Student: The target is a GIY-YIG domain-containing protein, with this sequence: MRKSDLSMAKYYIYVIELDPIVADHQKFRQKNPRYIKGNGCVYVGQSSRKPELRFEQHKEGYKSNKYAKVYGIRLRPDLYEKYNPIPSRKDAEEIEAMVGKELRKKGVGVWYN

The starting binder is a nanobody: QVQLVETGGGLVQPGGSLRLSCTASGFTFSNYSMHWVRQAPGKGLEWLSGIYPPFDLKFYADSVKGRFTISRDNAKNTLYLQMNSLQPDDTAVYFCAKWEYRYGSEPTDYWGQGTQVTVSS

Computed backbone of the complex, before any changes:
Amino acid sequence: MRKSDLSMAKYYIYVIELDPIVADHQKFRQKNPRYIKGNGCVYVGQSSRKPELRFEQHKEGYKSNKYAKVYGIRLRPDLYEKYNPIPSRKDAEEIEAMVGKELRKKGVGVWYN
Amino acid sequence: QVQLVETGGGLVQPGGSLRLSCTASGFTFSNYSMHWVRQAPGKGLEWLSGIYPPFDLKFYADSVKGRFTISRDNAKNTLYLQMNSLQPDDTAVYFCAKWEYRYGSEPTDYWGQGTQVTVSS
């Protein structure tokens, strides 16, 4: 059985693929000591906005992360869609961190705030 | 084809306990978050608790923290809610839910039929 129009607050995790040239930046490398060249780079975020809108906001410079704006290529729904939606911001922040840490263990370069 | 069936509701006295069960089918149960939500008479939906893969991270609304415990048995495709120290304000229909987001589509939600919990002396 399915109900539509649930009115509870919702948060979303999202993952943006980054151009791997981002790994040449010192601050990015400092956060990613386990990065394996060729394994890809991503930005992981959370928002009360749907991932599609939030990605557009980053690309347009609205309250954007500089790595996501400059190096963002595309969303990677395969890495996040099963977690969404999340009913609380605290839960979203914890899941954001878990996703980022698990990707870093696999040698992916990751930025999250 | 997602199906969720809640059981275990009933009438209890204040201070009592109940354990709710939700049997799931039609999806790979262990790969998705699962949630408990309730609706008290004349009120809106209230999210209570969620459990998230892969480490079964557990989260609770402030209103039930310390009294309710979410868990699941992936071998039985069953979600649980242990409710202790029940009070009249806990009277509601309790639903289990699977929420799904798909890129490029509207979010979808799947609910069971609900099970009534009544706390009264």

Where do they meet?

Tutor: With each chain numbered sequentially, the binder's CDR3 sets Y101 among target Y12, P51, Y80, E81 and N84. CDR2 lies against the target helix carrying D91, E94, I95 and M98, while framework residues cover target L6 and M8. All structures here are models, and every effect on binding is an estimate that no experiment has tested.

Student: What happens with Y32→F, E100→R, Y101→F and G104→N together?

Tutor: That variant comes out far behind the starting baseline in the prediction. Binder Y101 and the G104 backbone originally hydrogen-bond to target E52, while Y32 and E100 make little or no contact. Disturbing those bonds may matter, but the variant cannot be placed reliably on the target, so its contacts are unknown.

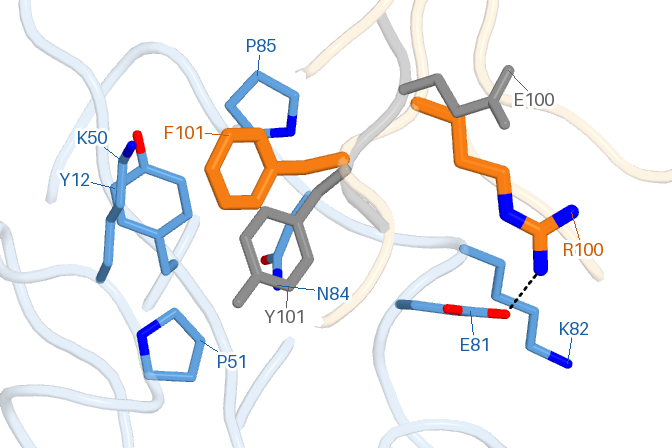
Y101→F and E100→R near target Y12, E81 and N84, with old side chains gray, new ones orange and target residues blue. Dashes in these pictures mark polar contacts in a single prediction; the discussion ignores those that don't recur across predictions.

Student: And D109→Y alone?

Tutor: The calculation favors it, and it becomes the baseline. In CDR3, the aspartate only grazes target R2, K3 and S4, whereas tyrosine rests against target S4, L6 and P85. A ring covering leucine and proline plausibly buries more nonpolar surface, outweighing the loss of binder Y101's hydrogen bond to target E52.

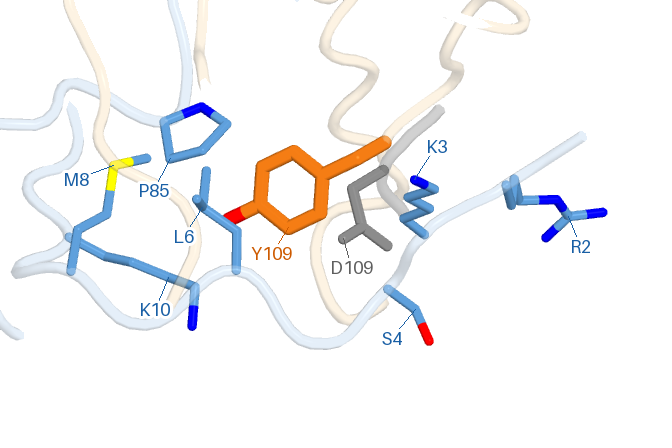
D109→Y beside target S4, L6 and P85.

Student: What does S33→K do in CDR1?

Tutor: It is strongly disfavored by the calculation. Serine hardly reaches target K82, while lysine hydrogen-bonds to the backbone of target Y83 and P85. However, binder Y52, F55 and W111 lose their respective contacts with target I86, M98 and R2. The new bonds may come at the expense of the wider fit.

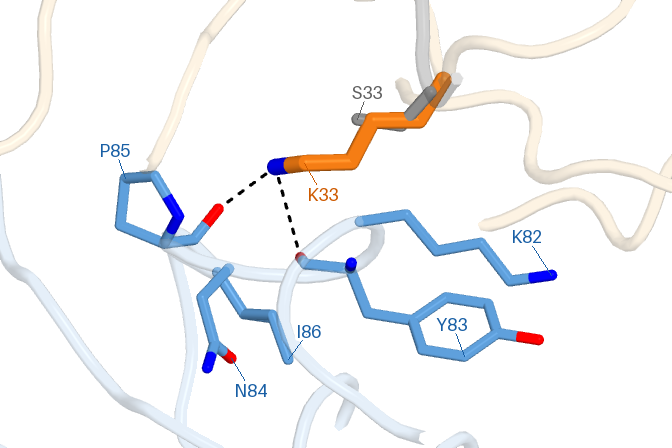
S33→K beside target Y83, N84 and P85.

Student: How about P54→F, E100→T, P107→M and Y110→E?

Tutor: These come out behind in the prediction. Binder position 54 trades target M98 for K82 and Y83, and position 100 loses a marginal contact. M107 keeps target K10 and P85 but drops Y12, while E110 gives up the tyrosine's contact with target R2. Lost packing is a plausible cause, though no mutation is isolated.

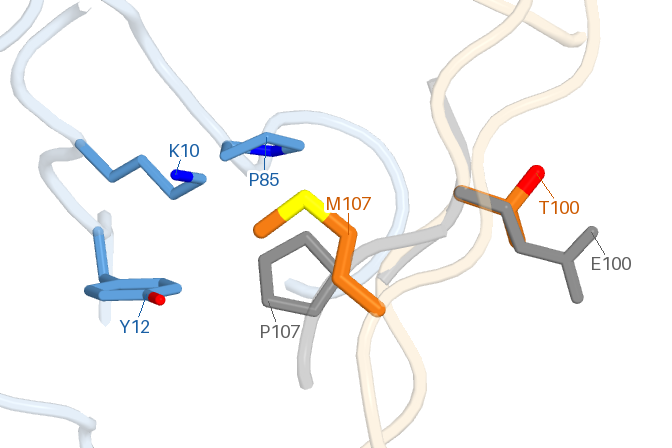
P107→M and E100→T with target K10, Y12 and P85.

Student: What about Y52→L, W99→S and Y101→L?

Tutor: The prediction puts this variant far behind, with no dependable binding arrangement. In the baseline, binder Y52 covers target Y83, I86 and I95, W99 covers target L6, M8, P85 and P87, and Y101 fills its pocket. Shrinking all these aromatic side chains probably removes too much contact surface.

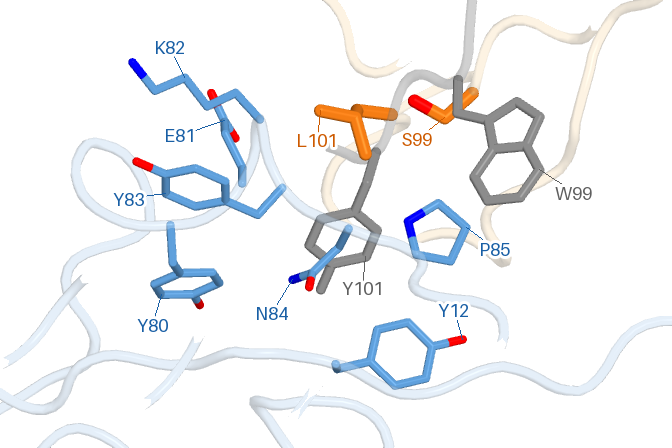
Y101→L and W99→S with target Y12, Y80, N84 and P85.

Student: And P54→Q, F59→Y, E100→T and Y101→V?

Tutor: The calculation disfavors them heavily. Binder Q54 and Y59 gain hydrogen bonds to target Y83 and E94, respectively, and T100 stays peripheral. But V101 reaches only target N84 and P85, abandoning Y12, P51, Y80 and E81. Valine seems too short for this pocket.

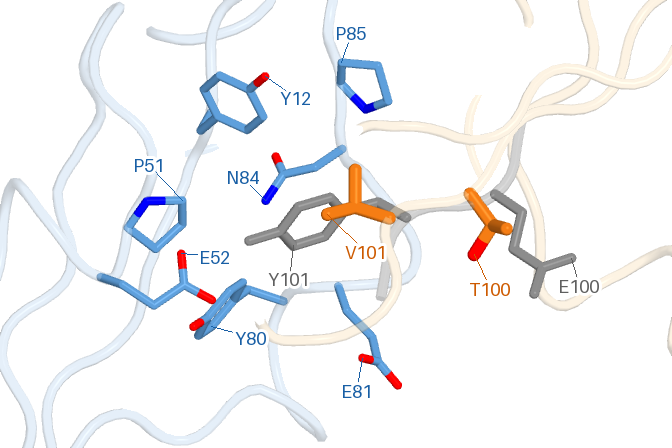
Y101→V and E100→T with target Y12, P51, N84 and P85.

Student: How do Y101→H, E106→H and P107→M fare?

Tutor: They come out far behind in the prediction. Binder H101 retains only target N84, H106 loses the glutamate's salt bridge to target K50, and M107 holds only target P85. CDR3 thus sheds both packing and a charge pair, and either loss could contribute.

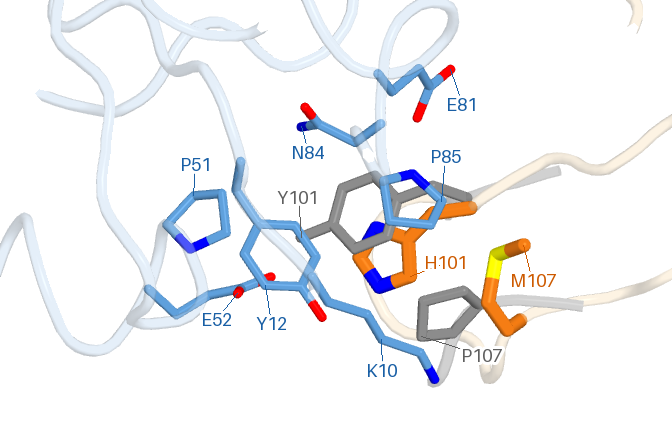
Y101→H and P107→M with target K10, Y12, N84 and P85.

Student: What follows from F59→H, S105→G and Y110→A?

Tutor: This set is strongly disfavored by the calculation. In the baseline, binder F59 lies against target D91, E94 and I95, Y110 meets target R2, and S105 brushes target K50 and E52. Lost aromatic packing or a floppier loop might be responsible, but the modeled complex is too uncertain to tell.

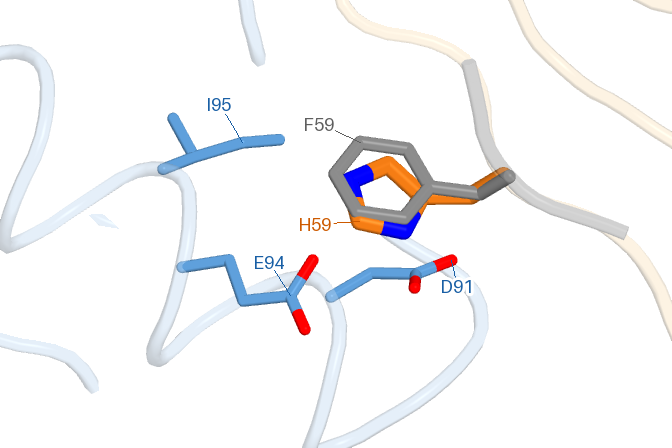
F59→H beside target D91, E94 and I95.

Student: And P54→A, F59→Y and Y109→G?

Tutor: That combination falls behind in the prediction. Binder A54 meets target Y83 instead of M98, and Y59 keeps the phenylalanine's partners. G109, having no side chain, loses the packing against target S4, L6 and P85, which fits the earlier benefit of tyrosine there.

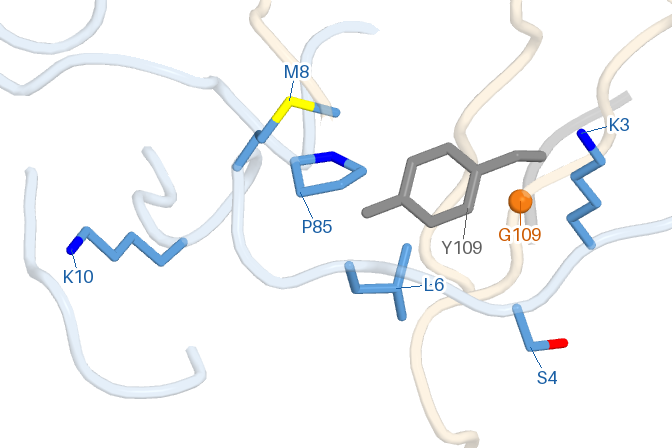
Y109→G with target S4, L6 and P85.

Student: What of S33→T, Y52→A, F55→L and F59→L?

Tutor: The calculation disfavors them. Both leucines keep their predecessors' partners and T33 remains marginal, but binder A52 no longer reaches target I86. Farther away, binder Y101 loses target E81, and Y103 loses target L75 and P77. Smaller CDR2 side chains may change how CDR3 sits.

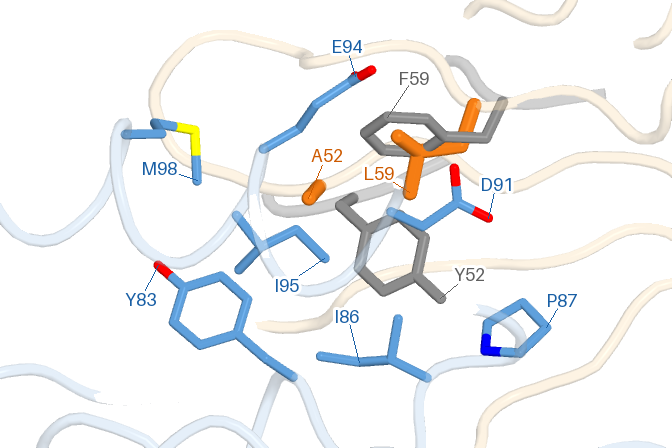
Y52→A and F59→L with target Y83, I86, E94 and I95.

Student: Suppose the mutations are Y52→F, R102→N and T108→Q.

Tutor: Then the variant comes out behind in the prediction. Binder F52, lacking the hydroxyl, keeps target Y83 and I95 but loses I86. Q108 gives up target R2, and position 102 still only skims target E81. Small packing losses may add up, despite new framework contacts with target M1.

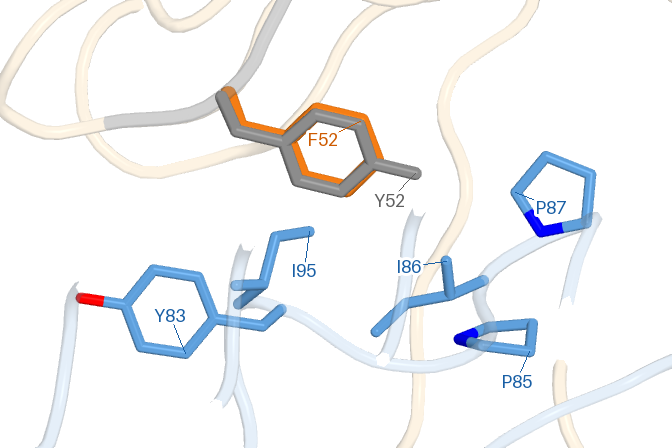
Y52→F beside target Y83, I86 and I95.

Student: How about F55→P, Y103→T and Y109→D?

Tutor: They are disfavored by the calculation. Binder P55 loses target M98 and E102, and D109 makes only glancing contacts. T103 hydrogen-bonds to target E52 but no longer covers L75 and P77. The added polar bond apparently cannot make up for the missing rings.

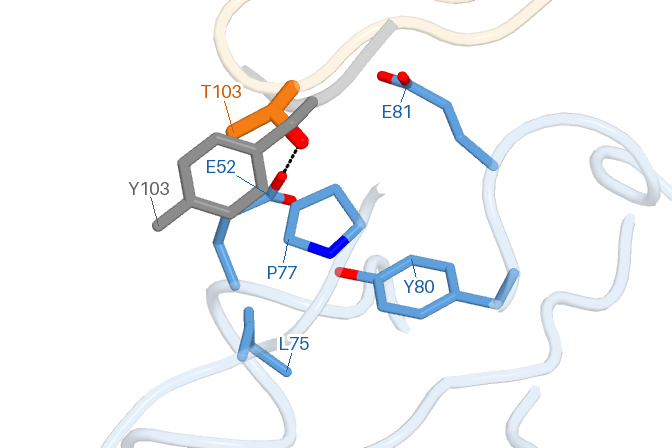
Y103→T with target E52, L75 and P77.

Student: And D56→N, W99→F, R102→Y and Y109→E?

Tutor: This variant lands behind in the prediction, so the baseline still carries only D109→Y. Binder N56 stays off the target, Y102 meets target E81, and E109 forms a salt bridge with target K10. Yet the smaller F99 loses target L6 and M8, and position 109 also releases L6. Uncovering that nonpolar patch may outweigh the gains.

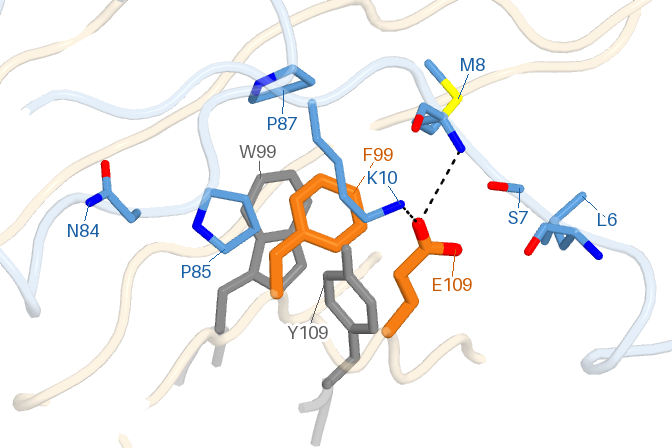
Y109→E and W99→F with target L6, M8, K10 and P85.

Student: What happens with S33→K, P54→G, F59→K and P107→D?

Tutor: They come out ahead in the prediction, and all join the baseline. Binder K59 forms a salt bridge with target E94, where phenylalanine offered only packing. D107 gives up proline's contacts with target K10 and P85, but hydrogen-bonds to target Y12 and takes over the salt bridge to target K50 from binder E106. G54 loses target M98, K33 bonds to the backbone of target P85, and Y101 regains hydrogen bonds to target E52 and N84.

Matching charges is a plausible benefit, though no mutation can take sole credit. Since S33→K alone is strongly disfavored, its companions seem to accommodate it or compensate for it.

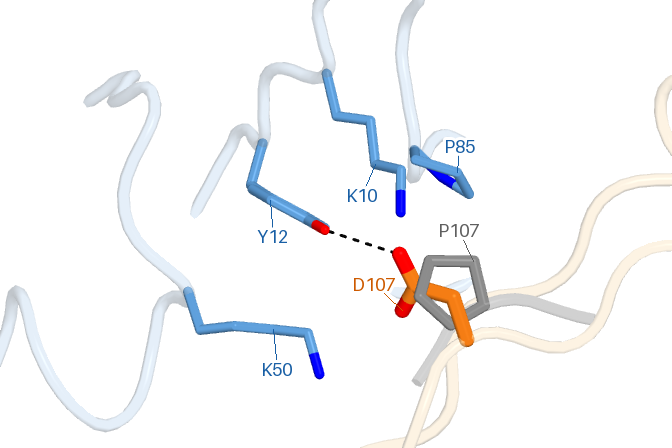
P107→D with target K10, Y12, K50 and P85.

Student: What does Y101→M do by itself?

Tutor: The calculation disfavors it by a wide margin. Methionine still touches target Y12, P51, E81 and N84, but loses K50, Y80 and the hydrogen bonds to E52 and N84. Binder Y103 also loses its backbone bond to target E81. This isolated mutation suggests that the pocket needs a broad ring with a polar tip, which a flexible nonpolar chain cannot imitate.

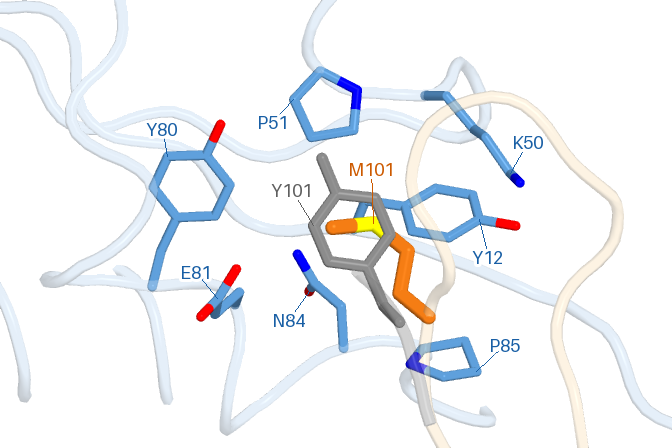
Y101→M among target Y12, K50, P51, Y80 and N84.

Student: And S30→D?

Tutor: It comes out about level in the prediction, so the baseline stays. Neither serine nor aspartate at this CDR1 position makes lasting contact with the target. Binder L57 loses target I95, with little apparent consequence.

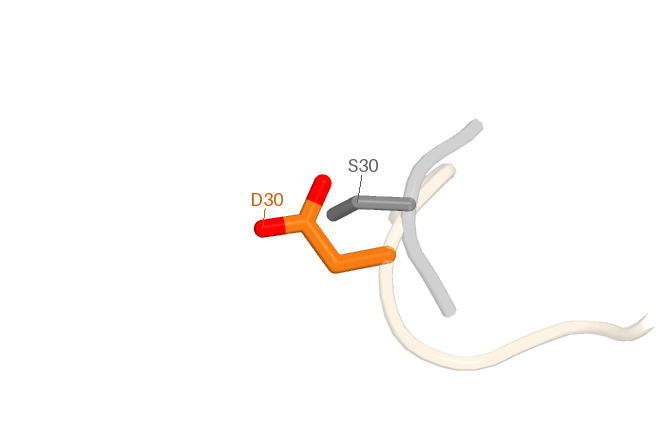
S30→D, with no target residue close enough to be drawn.

Student: What about S30→D together with Y32→R and F55→E?

Tutor: That variant is favored by the calculation and becomes the baseline. None of these positions steadily touches the target, either before or after. Elsewhere, binder Y52 regains target I86 and P53 settles against target K82 and Y83, while K33 and L57 lose packing against target P85 and I95, respectively. The effect may be indirect, but the contacts do not explain it.

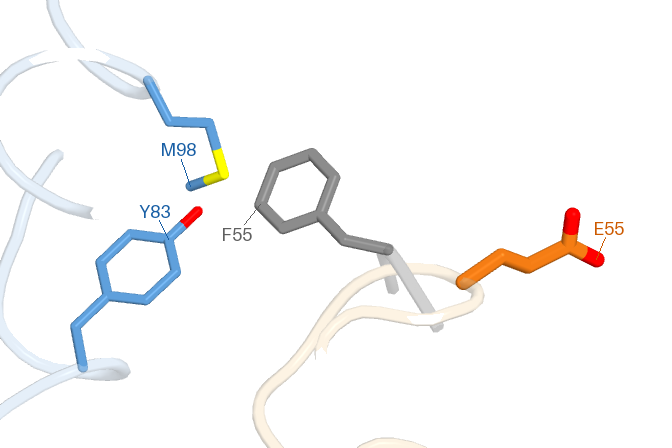
F55→E with target Y83 and M98.

Student: Which design is best overall?

Tutor: This latest baseline, which comes out far ahead of the start in the prediction and has a confidently modeled interface. It carries S30→D, Y32→R, S33→K, P54→G, F55→E, F59→K, P107→D and D109→Y.

Its sequence is: QVQLVETGGGLVQPGGSLRLSCTASGFTFDNRKMHWVRQAPGKGLEWLSGIYPGEDLKKYADSVKGRFTISRDNAKNTLYLQMNSLQPDDTAVYFCAKWEYRYGSEDTYYWGQGTQVTVSS

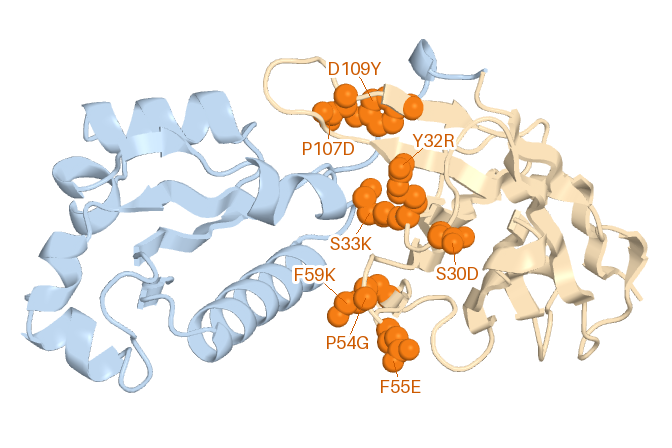
The final complex, with the target pale blue, the binder pale orange and side chains that differ from the start as orange spheres.

Student: So what does this target want from a binder?

Tutor: Above all, the predictions favor tyrosine at binder 101, filling the pocket around target Y12, P51 and Y80 and bonding to E52. Every variant replacing it falls far behind. They also favor tyrosine at binder 109, against target L6. Both preferences have support from single mutations.

Combined mutations give weaker support for keeping large aromatics at binder 52, 99 and 103, which cover nonpolar surface around target I86, M8 and L75, respectively. They also point to a positive side chain at binder 59 facing target E94, and a negative one at 107 facing target K50. The hydrophobic framework residues V37, L45, W47 and W111 cover target L6 and M8, though no variant tests them.

The predictions argue against shrinking the central aromatics, introducing lysine at binder 33 on its own, or giving up broad packing for an extra hydrogen bond.